Nanobody design against an AgmX/PglI C-terminal domain-containing protein

The target is an AgmX/PglI C-terminal domain-containing protein from Archangium.

Target sequence: VPPAAEPPSSIEEGEEPMPELPPGTWDPEEVRVALRAVQPLVRECLVDAALRHPGAQTVRLRFTLEARGERGGFQRPEVVESTLQDPFVLACLLDAFADTQFSAPPGKAPLTLTHPFHFRPRKDGGP

Starting nanobody, numbered sequentially along its chain: EVQLVESGGGLVQAGGSLRLSCAASGSDFESFFSRWYRQAPGKQRELVASISHRGSTAYVDSVKGRFTISRDNAENTLYLQMNSLKPEDTAVYYCWDRDRNRPGTDYWGQGTQVTVSS

Predicted structure:
Amino acid sequence: VPPAAEPPSSIEEGEEPMPELPPGTWDPEEVRVALRAVQPLVRECLVDAALRHPGAQTVRLRFTLEARGERGGFQRPEVVESTLQDPFVLACLLDAFADTQFSAPPGKAPLTLTHPFHFRPRKDGGP
Amino acid sequence: EVQLVESGGGLVQAGGSLRLSCAASGSDFESFFSRWYRQAPGKQRELVASISHRGSTAYVDSVKGRFTISRDNAENTLYLQMNSLKPEDTAVYYCWDRDRNRPGTDYWGQGTQVTVSS
């Protein structure tokens, strides 16, 4: 049996436009690759958070993209704003970033970004 | 197949200590993060403590400063050191783990009873 398509998530995630990038830095598609790479672990954190927190939530993280050779990572992730006061979710998110690697072009200078994650429990599929 | 087995529960007087262990079996298992939950009779299961594979920890407010979660990755064993126990800590304690190699997959232990007498 081929891997099934991932079942619908128990959360609704908000979309966030690409942040404005400084000139001469990472190209927007390169940043999208990084953000896509962290998304599975972030989603696990957000699904868990939704089990304990009703309503729409936002957690905003600051982090630095760094590349070494053709591999990249997230350095110094930190929570800069959160509608949640839930240490489990915040620690989960920071570790998701710290644990994620992605394909990155060589020779890029580090780039610091702030990115929000918006989510809420899915009303018709929640616990 | 991964199995989690808790041990270390028991009866203890208030102010005492217990150390819970949760041994994981399974040759391909790697933890993304590990947790202890507890459930008192007639109450909902609550998250008590978590630790990531990188060692970051978090705790529910009611146990901060009294409980310490830790993990021995070489032995694939999760611990909960519980100090200054209170009757309110009486519950069945469950370990839980998220499989890093199989996203969305988690495992539960069978539980170990902790009873704190006044």

Every structure and every statement about binding here comes from computation, not measurement.

Q: Is lysine in place of the nanobody's Arg100 likely to harm binding?

A: No, it is likely neutral. This CDR3 arginine has no stable partner on the target, and lysine keeps the positive charge while only grazing the target's Asp99. The starting sequence remains the working design.

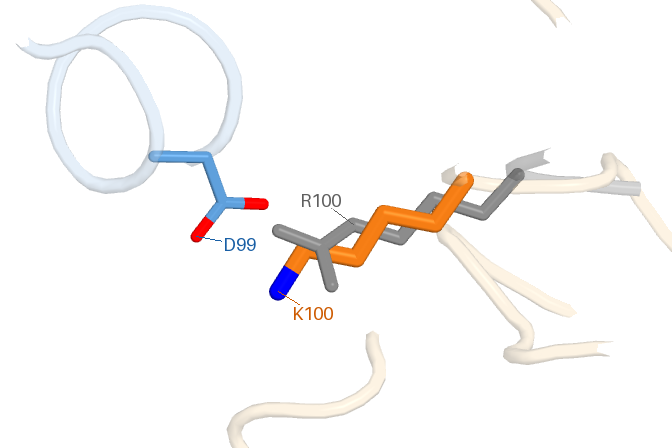
Lysine in place of Arg100 near the target's Asp99, with the old side chain gray, the new one orange and target residues blue. Dashes in these pictures mark polar contacts in a single prediction; the text follows the consensus of the predictions, so the two can differ.

Q: Is there any binding benefit from leucine in place of Tyr59?

A: Neither benefit nor harm is predicted. The CDR2 tyrosine only brushes the target's Pro87 and Phe88, so little seems to be lost when leucine makes no lasting contact. Tyr59 stays.

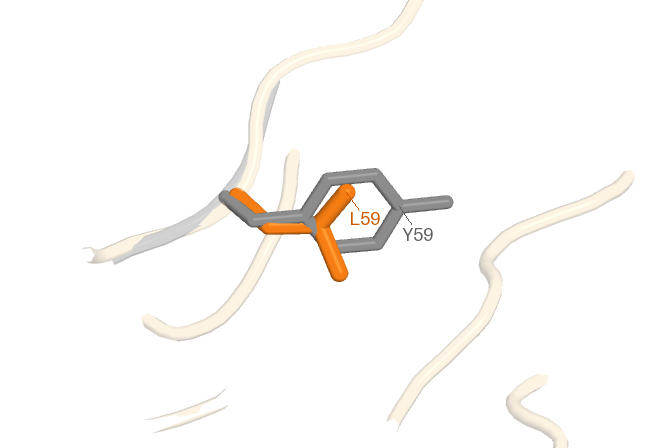
Leucine in place of Tyr59, with the old binder overlaid on the new pose and no target residue close enough to draw.

Q: Is binding diminished with serine in place of Arg35?

A: Yes, predicted binding is diminished. Arg35, in CDR1, forms a salt bridge with the target's Asp48, despite lying near the like charge of the target's Arg52. Serine is short and uncharged, so it probably cannot replace that link. The variant has no reliable pose and is dropped.

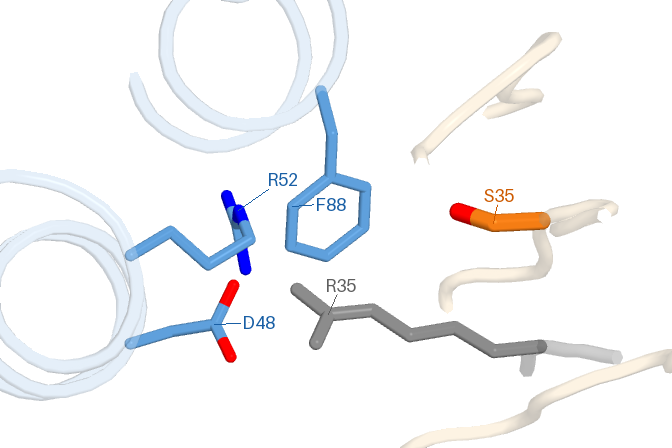
Serine in place of Arg35, with the target's Asp48, Arg52 and Phe88.

Q: Is valine in place of Arg35 likely to be harmful?

A: Yes, likely very harmful. Again the nanobody cannot be placed with confidence. Valine offers the target's Asp48 neither a charge nor a hydrogen bond, which may explain the large loss. Arg35 is kept.

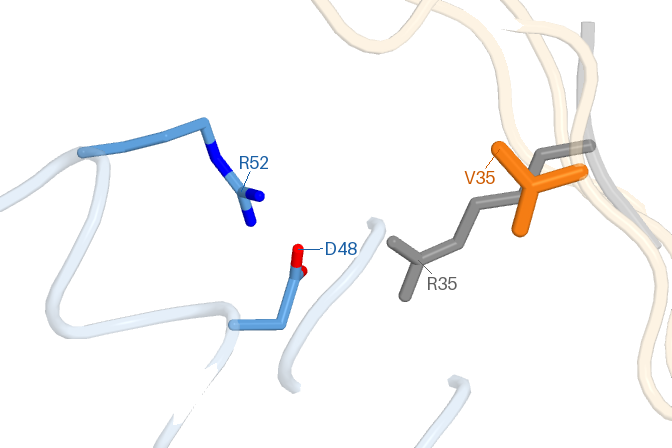
Valine in place of Arg35, with the target's Asp48 and Arg52.

Q: Does binding benefit from glutamate in place of Arg100?

A: No benefit is predicted, and no harm. Neither side chain holds a steady contact with the target, which is presumably why even a charge reversal is tolerated in this pose. The working design is unchanged.

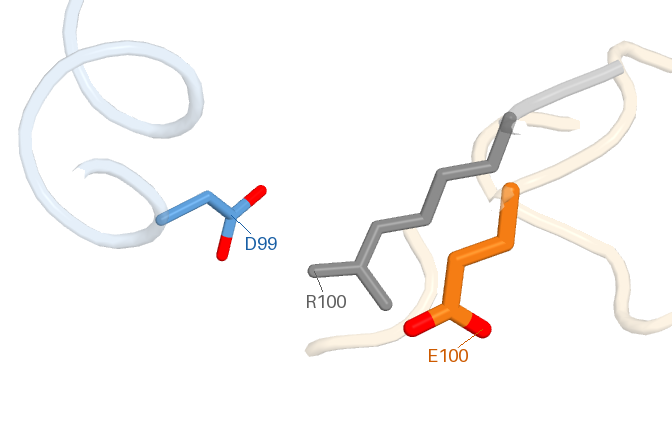
Glutamate in place of Arg100, with the target's Asp99.

Q: Is binding diminished with glycine in place of Arg54 and phenylalanine in place of Ser56?

A: No, it is predicted to be undiminished. In CDR2, Arg54 rests against the target's Ala98 and Asp99, and Ser56 hydrogen-bonds to its Asp95. Glycine merely skims Asp95, while phenylalanine settles against the target's Leu94. The new hydrophobic contact may offset the losses, but the pair is not adopted.

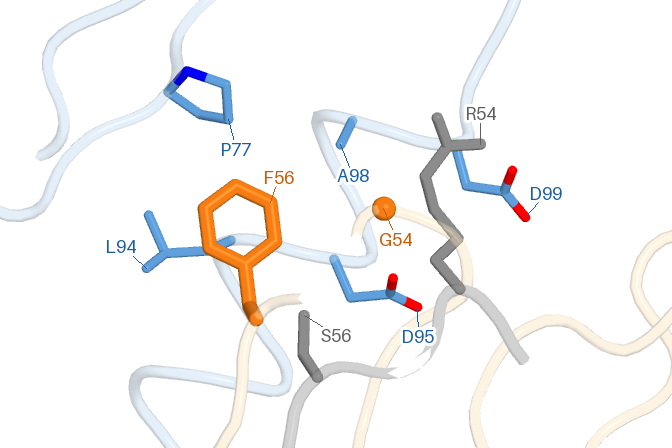
Glycine in place of Arg54 and phenylalanine in place of Ser56, with the target's Pro77, Leu94, Asp95, Ala98 and Asp99.

Q: Are leucine in place of Phe32 and lysine in place of Arg35 likely to harm binding?

A: No, together they are likely neutral. Both CDR1 replacements preserve the old roles: leucine lies against the target's Leu41, and lysine keeps the salt bridge to its Asp48. Set beside the serine and valine results, this suggests that position 35 needs a long, positive side chain. Neither replacement is carried forward.

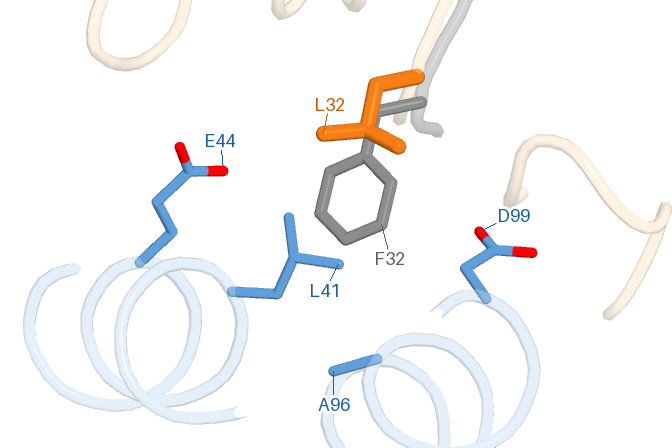
Leucine in place of Phe32, with the target's Leu41, Glu44, Ala96 and Asp99.

Q: Is there any benefit from glutamate in place of Phe32 and tyrosine in place of Ser52?

A: Yes, a predicted binding benefit, and this becomes the working design. In CDR2, Ser52 makes a hydrogen bond to the target's Asp95. Tyrosine instead lays its ring against the target's Ala91, Cys92 and Asp95 and hydrogen-bonds to the backbone of Phe88. The pose shifts, and the nanobody's His53 gains a backbone hydrogen bond to Asp95.

Glutamate keeps little of Phe32's contact with the target's Leu41. Tyrosine therefore looks the likelier source of the gain, though the two are not tested separately.

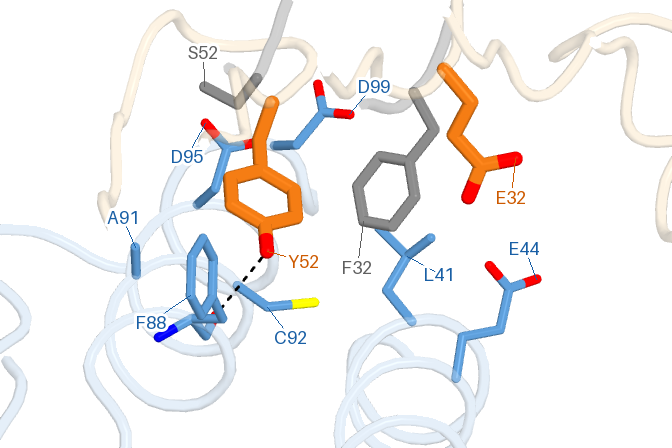
Glutamate in place of Phe32 and tyrosine in place of Ser52, with target residues including Leu41, Phe88, Ala91, Cys92 and Asp95.

Q: Is binding diminished with asparagine in place of Ser50 and lysine in place of Arg98?

A: Yes, predicted binding falls sharply. Ser50, in CDR2, sits against the target's Phe88, and Arg98, in CDR3, forms a salt bridge with its Glu44. Asparagine might crowd the ring, or the shorter lysine might reach Glu44 poorly. With no trustworthy pose, the cause stays open, and both are discarded.

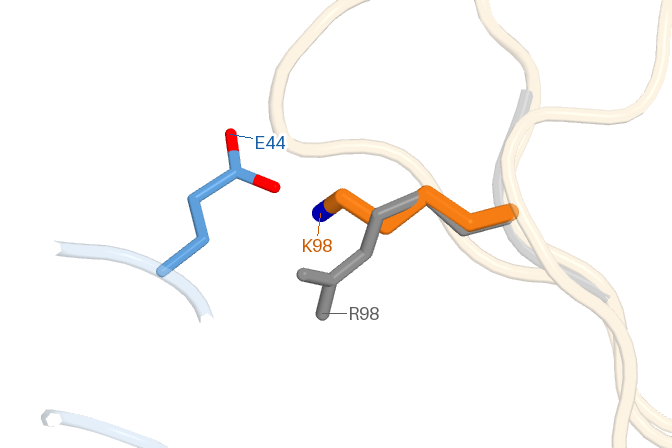
Lysine in place of Arg98, with the variant overlaid on the earlier design's pose and the target's Glu44 drawn.

Q: Are serine in place of Thr57 and isoleucine in place of Arg100 likely to harm binding?

A: Yes, they are likely very harmful. Position 57, in CDR2, touches the target's Ala91 only lightly with either residue. Arg100, however, forms a salt bridge with the target's Asp99 in the current working design. Isoleucine loses it, and the pose moves. A position that was tolerant in the starting pose may now matter, although serine could share the blame. The working design stands.

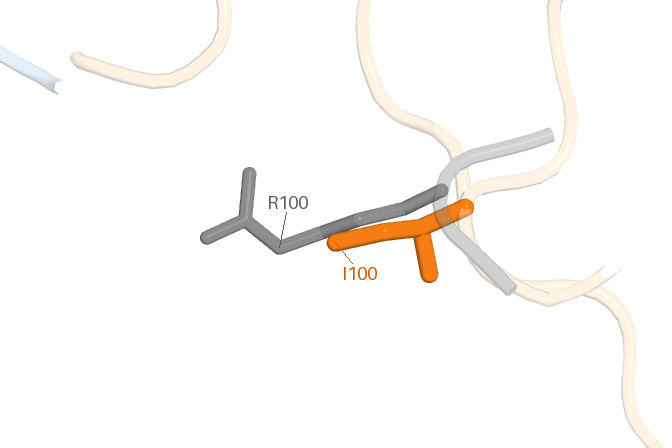
Isoleucine in place of Arg100, with the old binder overlaid on the new pose and no target residue near enough to show.

Q: Does binding benefit from lysine in place of Arg54?

A: Yes, a benefit is predicted, and lysine joins the working design. Both residues make a backbone hydrogen bond to the target's Asp95 and lie against its Asp95, Ala98 and Asp99, an acidic patch suited to either positive charge. The framework's Val60 loses contact with the target's Phe88. These contacts do not explain the gain.

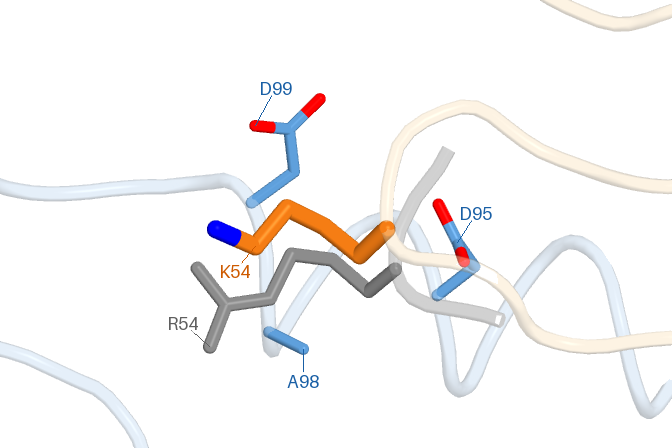
Lysine in place of Arg54, with the target's Asp95, Ala98 and Asp99.

Q: Is binding diminished with isoleucine in place of Glu32 and leucine in place of Lys54?

A: No, predicted binding holds about level. Isoleucine removes a negative charge near the target's Asp99 and grazes its Leu41 and Glu44. Leucine keeps the contacts of Lys54, though the neighboring Gly55 loses a backbone hydrogen bond to the target's Asp95. Charge at 54 may be dispensable, or gains and losses may cancel. The pair is set aside.

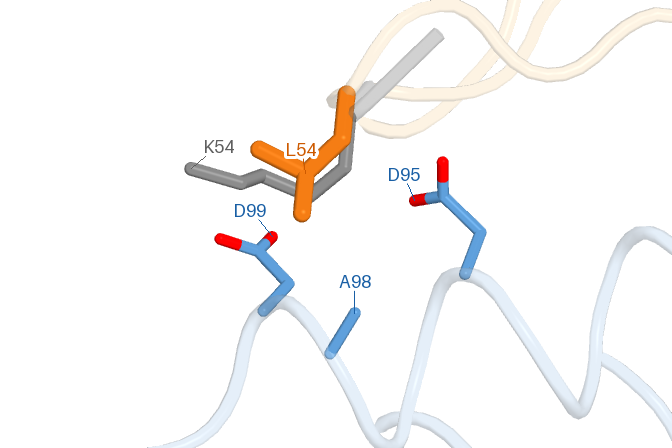
Leucine in place of Lys54, with the target's Asp95, Ala98 and Asp99.

Q: Are threonine in place of Tyr52 and aspartate in place of Ala58 likely to be harmful?

A: Yes, a large loss of binding is expected. Threonine is probably too short to cover the target's Ala91 and Cys92 and reach the Phe88 backbone as tyrosine does. Aspartate puts a charge where Ala58, in CDR2, meets the target's nonpolar Pro87 and Phe88. Either could be responsible. No convincing pose emerges, and neither is kept.

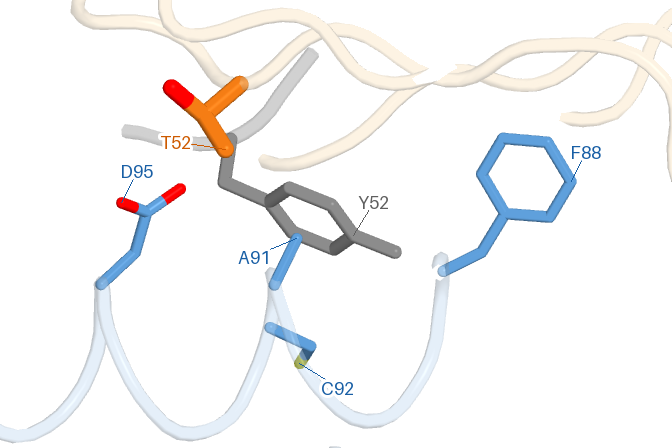
Threonine in place of Tyr52, with the target's Phe88, Ala91, Cys92 and Asp95.

Q: Is there any benefit from histidine in place of Glu32 and threonine in place of Ser56?

A: Yes, predicted binding improves, and both enter the working design. Histidine has no steady contact but removes the like charge near the target's Asp99. Threonine keeps serine's hydrogen bonds to the target's Asp95 and, with its extra methyl group, also meets Ala91.

Elsewhere, the nanobody's His53 switches its hydrogen bond from the target's Asp99 to Glu44, Val60 regains the target's Phe88, and Ala58 loses Pro87. Neither replacement can be credited alone.

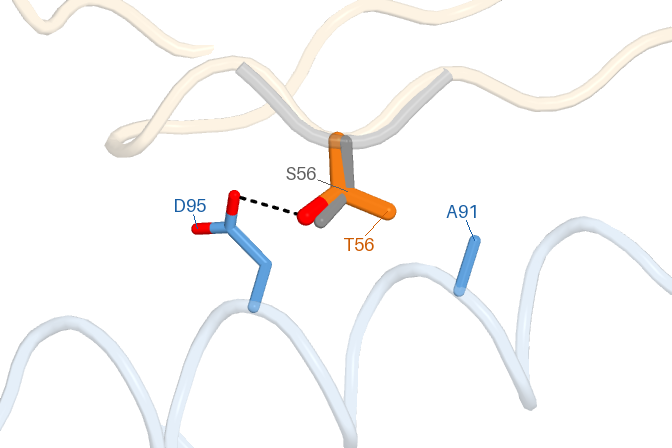
Threonine in place of Ser56, with the target's Ala91 and Asp95.

Q: Is binding of this working design diminished with leucine in place of Tyr59?

A: No, it is predicted to be undiminished, as on the starting design. Both residues make only glancing contact with the target's Pro87 and Phe88, so the position appears peripheral. Tyrosine remains.

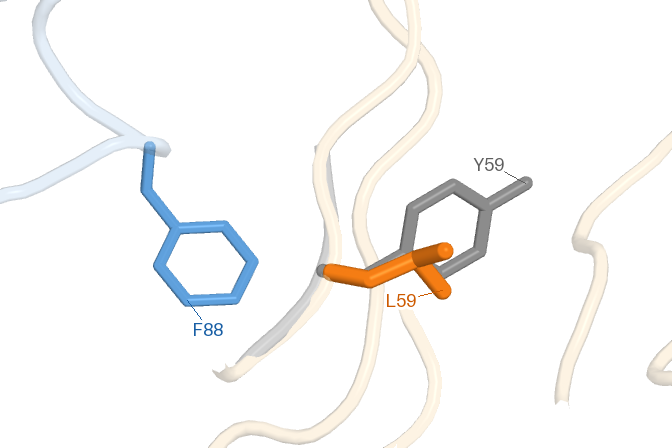
Leucine in place of Tyr59, with the target's Phe88.

Q: Are leucine in place of Phe33 and arginine in place of Tyr52 likely to harm binding?

A: Yes, likely by a wide margin. Phe33, in CDR1, leans on the target's Glu44, whereas leucine just brushes its Asp95. Arginine forms a salt bridge with Asp95 but gives up tyrosine's contacts with the target's Phe88, Ala91 and Cys92. The pose shifts, and the nanobody's His53 and Lys54 lose their hydrogen bonds to Glu44 and Asp95. The salt bridge apparently cannot make up for these losses, so the pair is rejected.

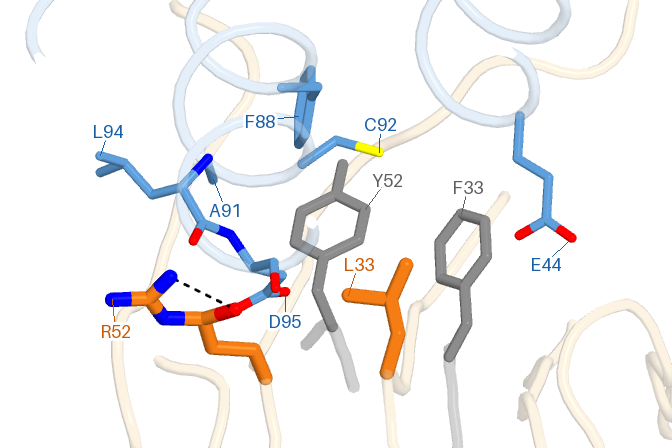
Leucine in place of Phe33 and arginine in place of Tyr52, with the target's Glu44, Phe88, Ala91, Cys92, Leu94 and Asp95.

The best design overall carries His32, Tyr52, Lys54 and Thr56. It has a confidently modelled interface and is predicted to bind far better than the starting nanobody.

Final sequence: EVQLVESGGGLVQAGGSLRLSCAASGSDFESHFSRWYRQAPGKQRELVASIYHKGTTAYVDSVKGRFTISRDNAENTLYLQMNSLKPEDTAVYYCWDRDRNRPGTDYWGQGTQVTVSS

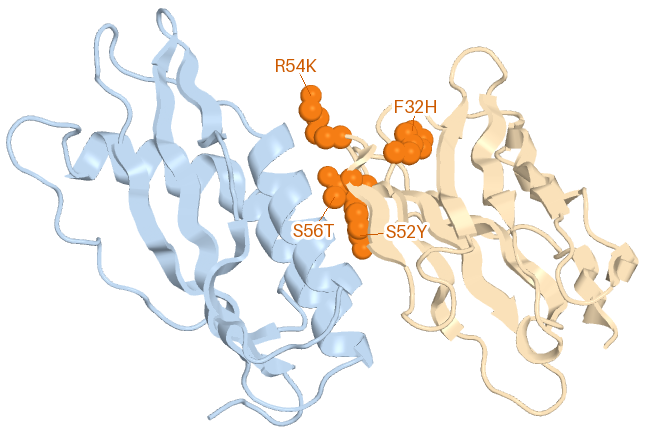
The final complex, with the target pale blue, the binder pale orange and side chains that differ from the start as orange spheres.

Q: What does this target want from a binder?

A: The predictions favor positive side chains facing the acidic residues on its helices: arginine or lysine at the binder's position 35 for Asp48, Arg98 for Glu44 and, in the final pose, Arg100 for Asp99. In CDR2 they favor tyrosine at 52 spanning the target's Phe88, Ala91 and Cys92, with lysine at 54 and threonine at 56 in a loop that hydrogen-bonds to its Asp95. The binder's Leu47, Ser50, Ala58 and Val60 give the target's Phe88 an uncharged surface to rest on, while positions 32 and 59 appear tolerant.

The predictions argue against short, uncharged residues at 35. Replacing Tyr52, Arg98 or the salt-bridged Arg100 also looks risky, as does enlarging Ser50 or putting a charge at 58, though that evidence comes only from paired replacements.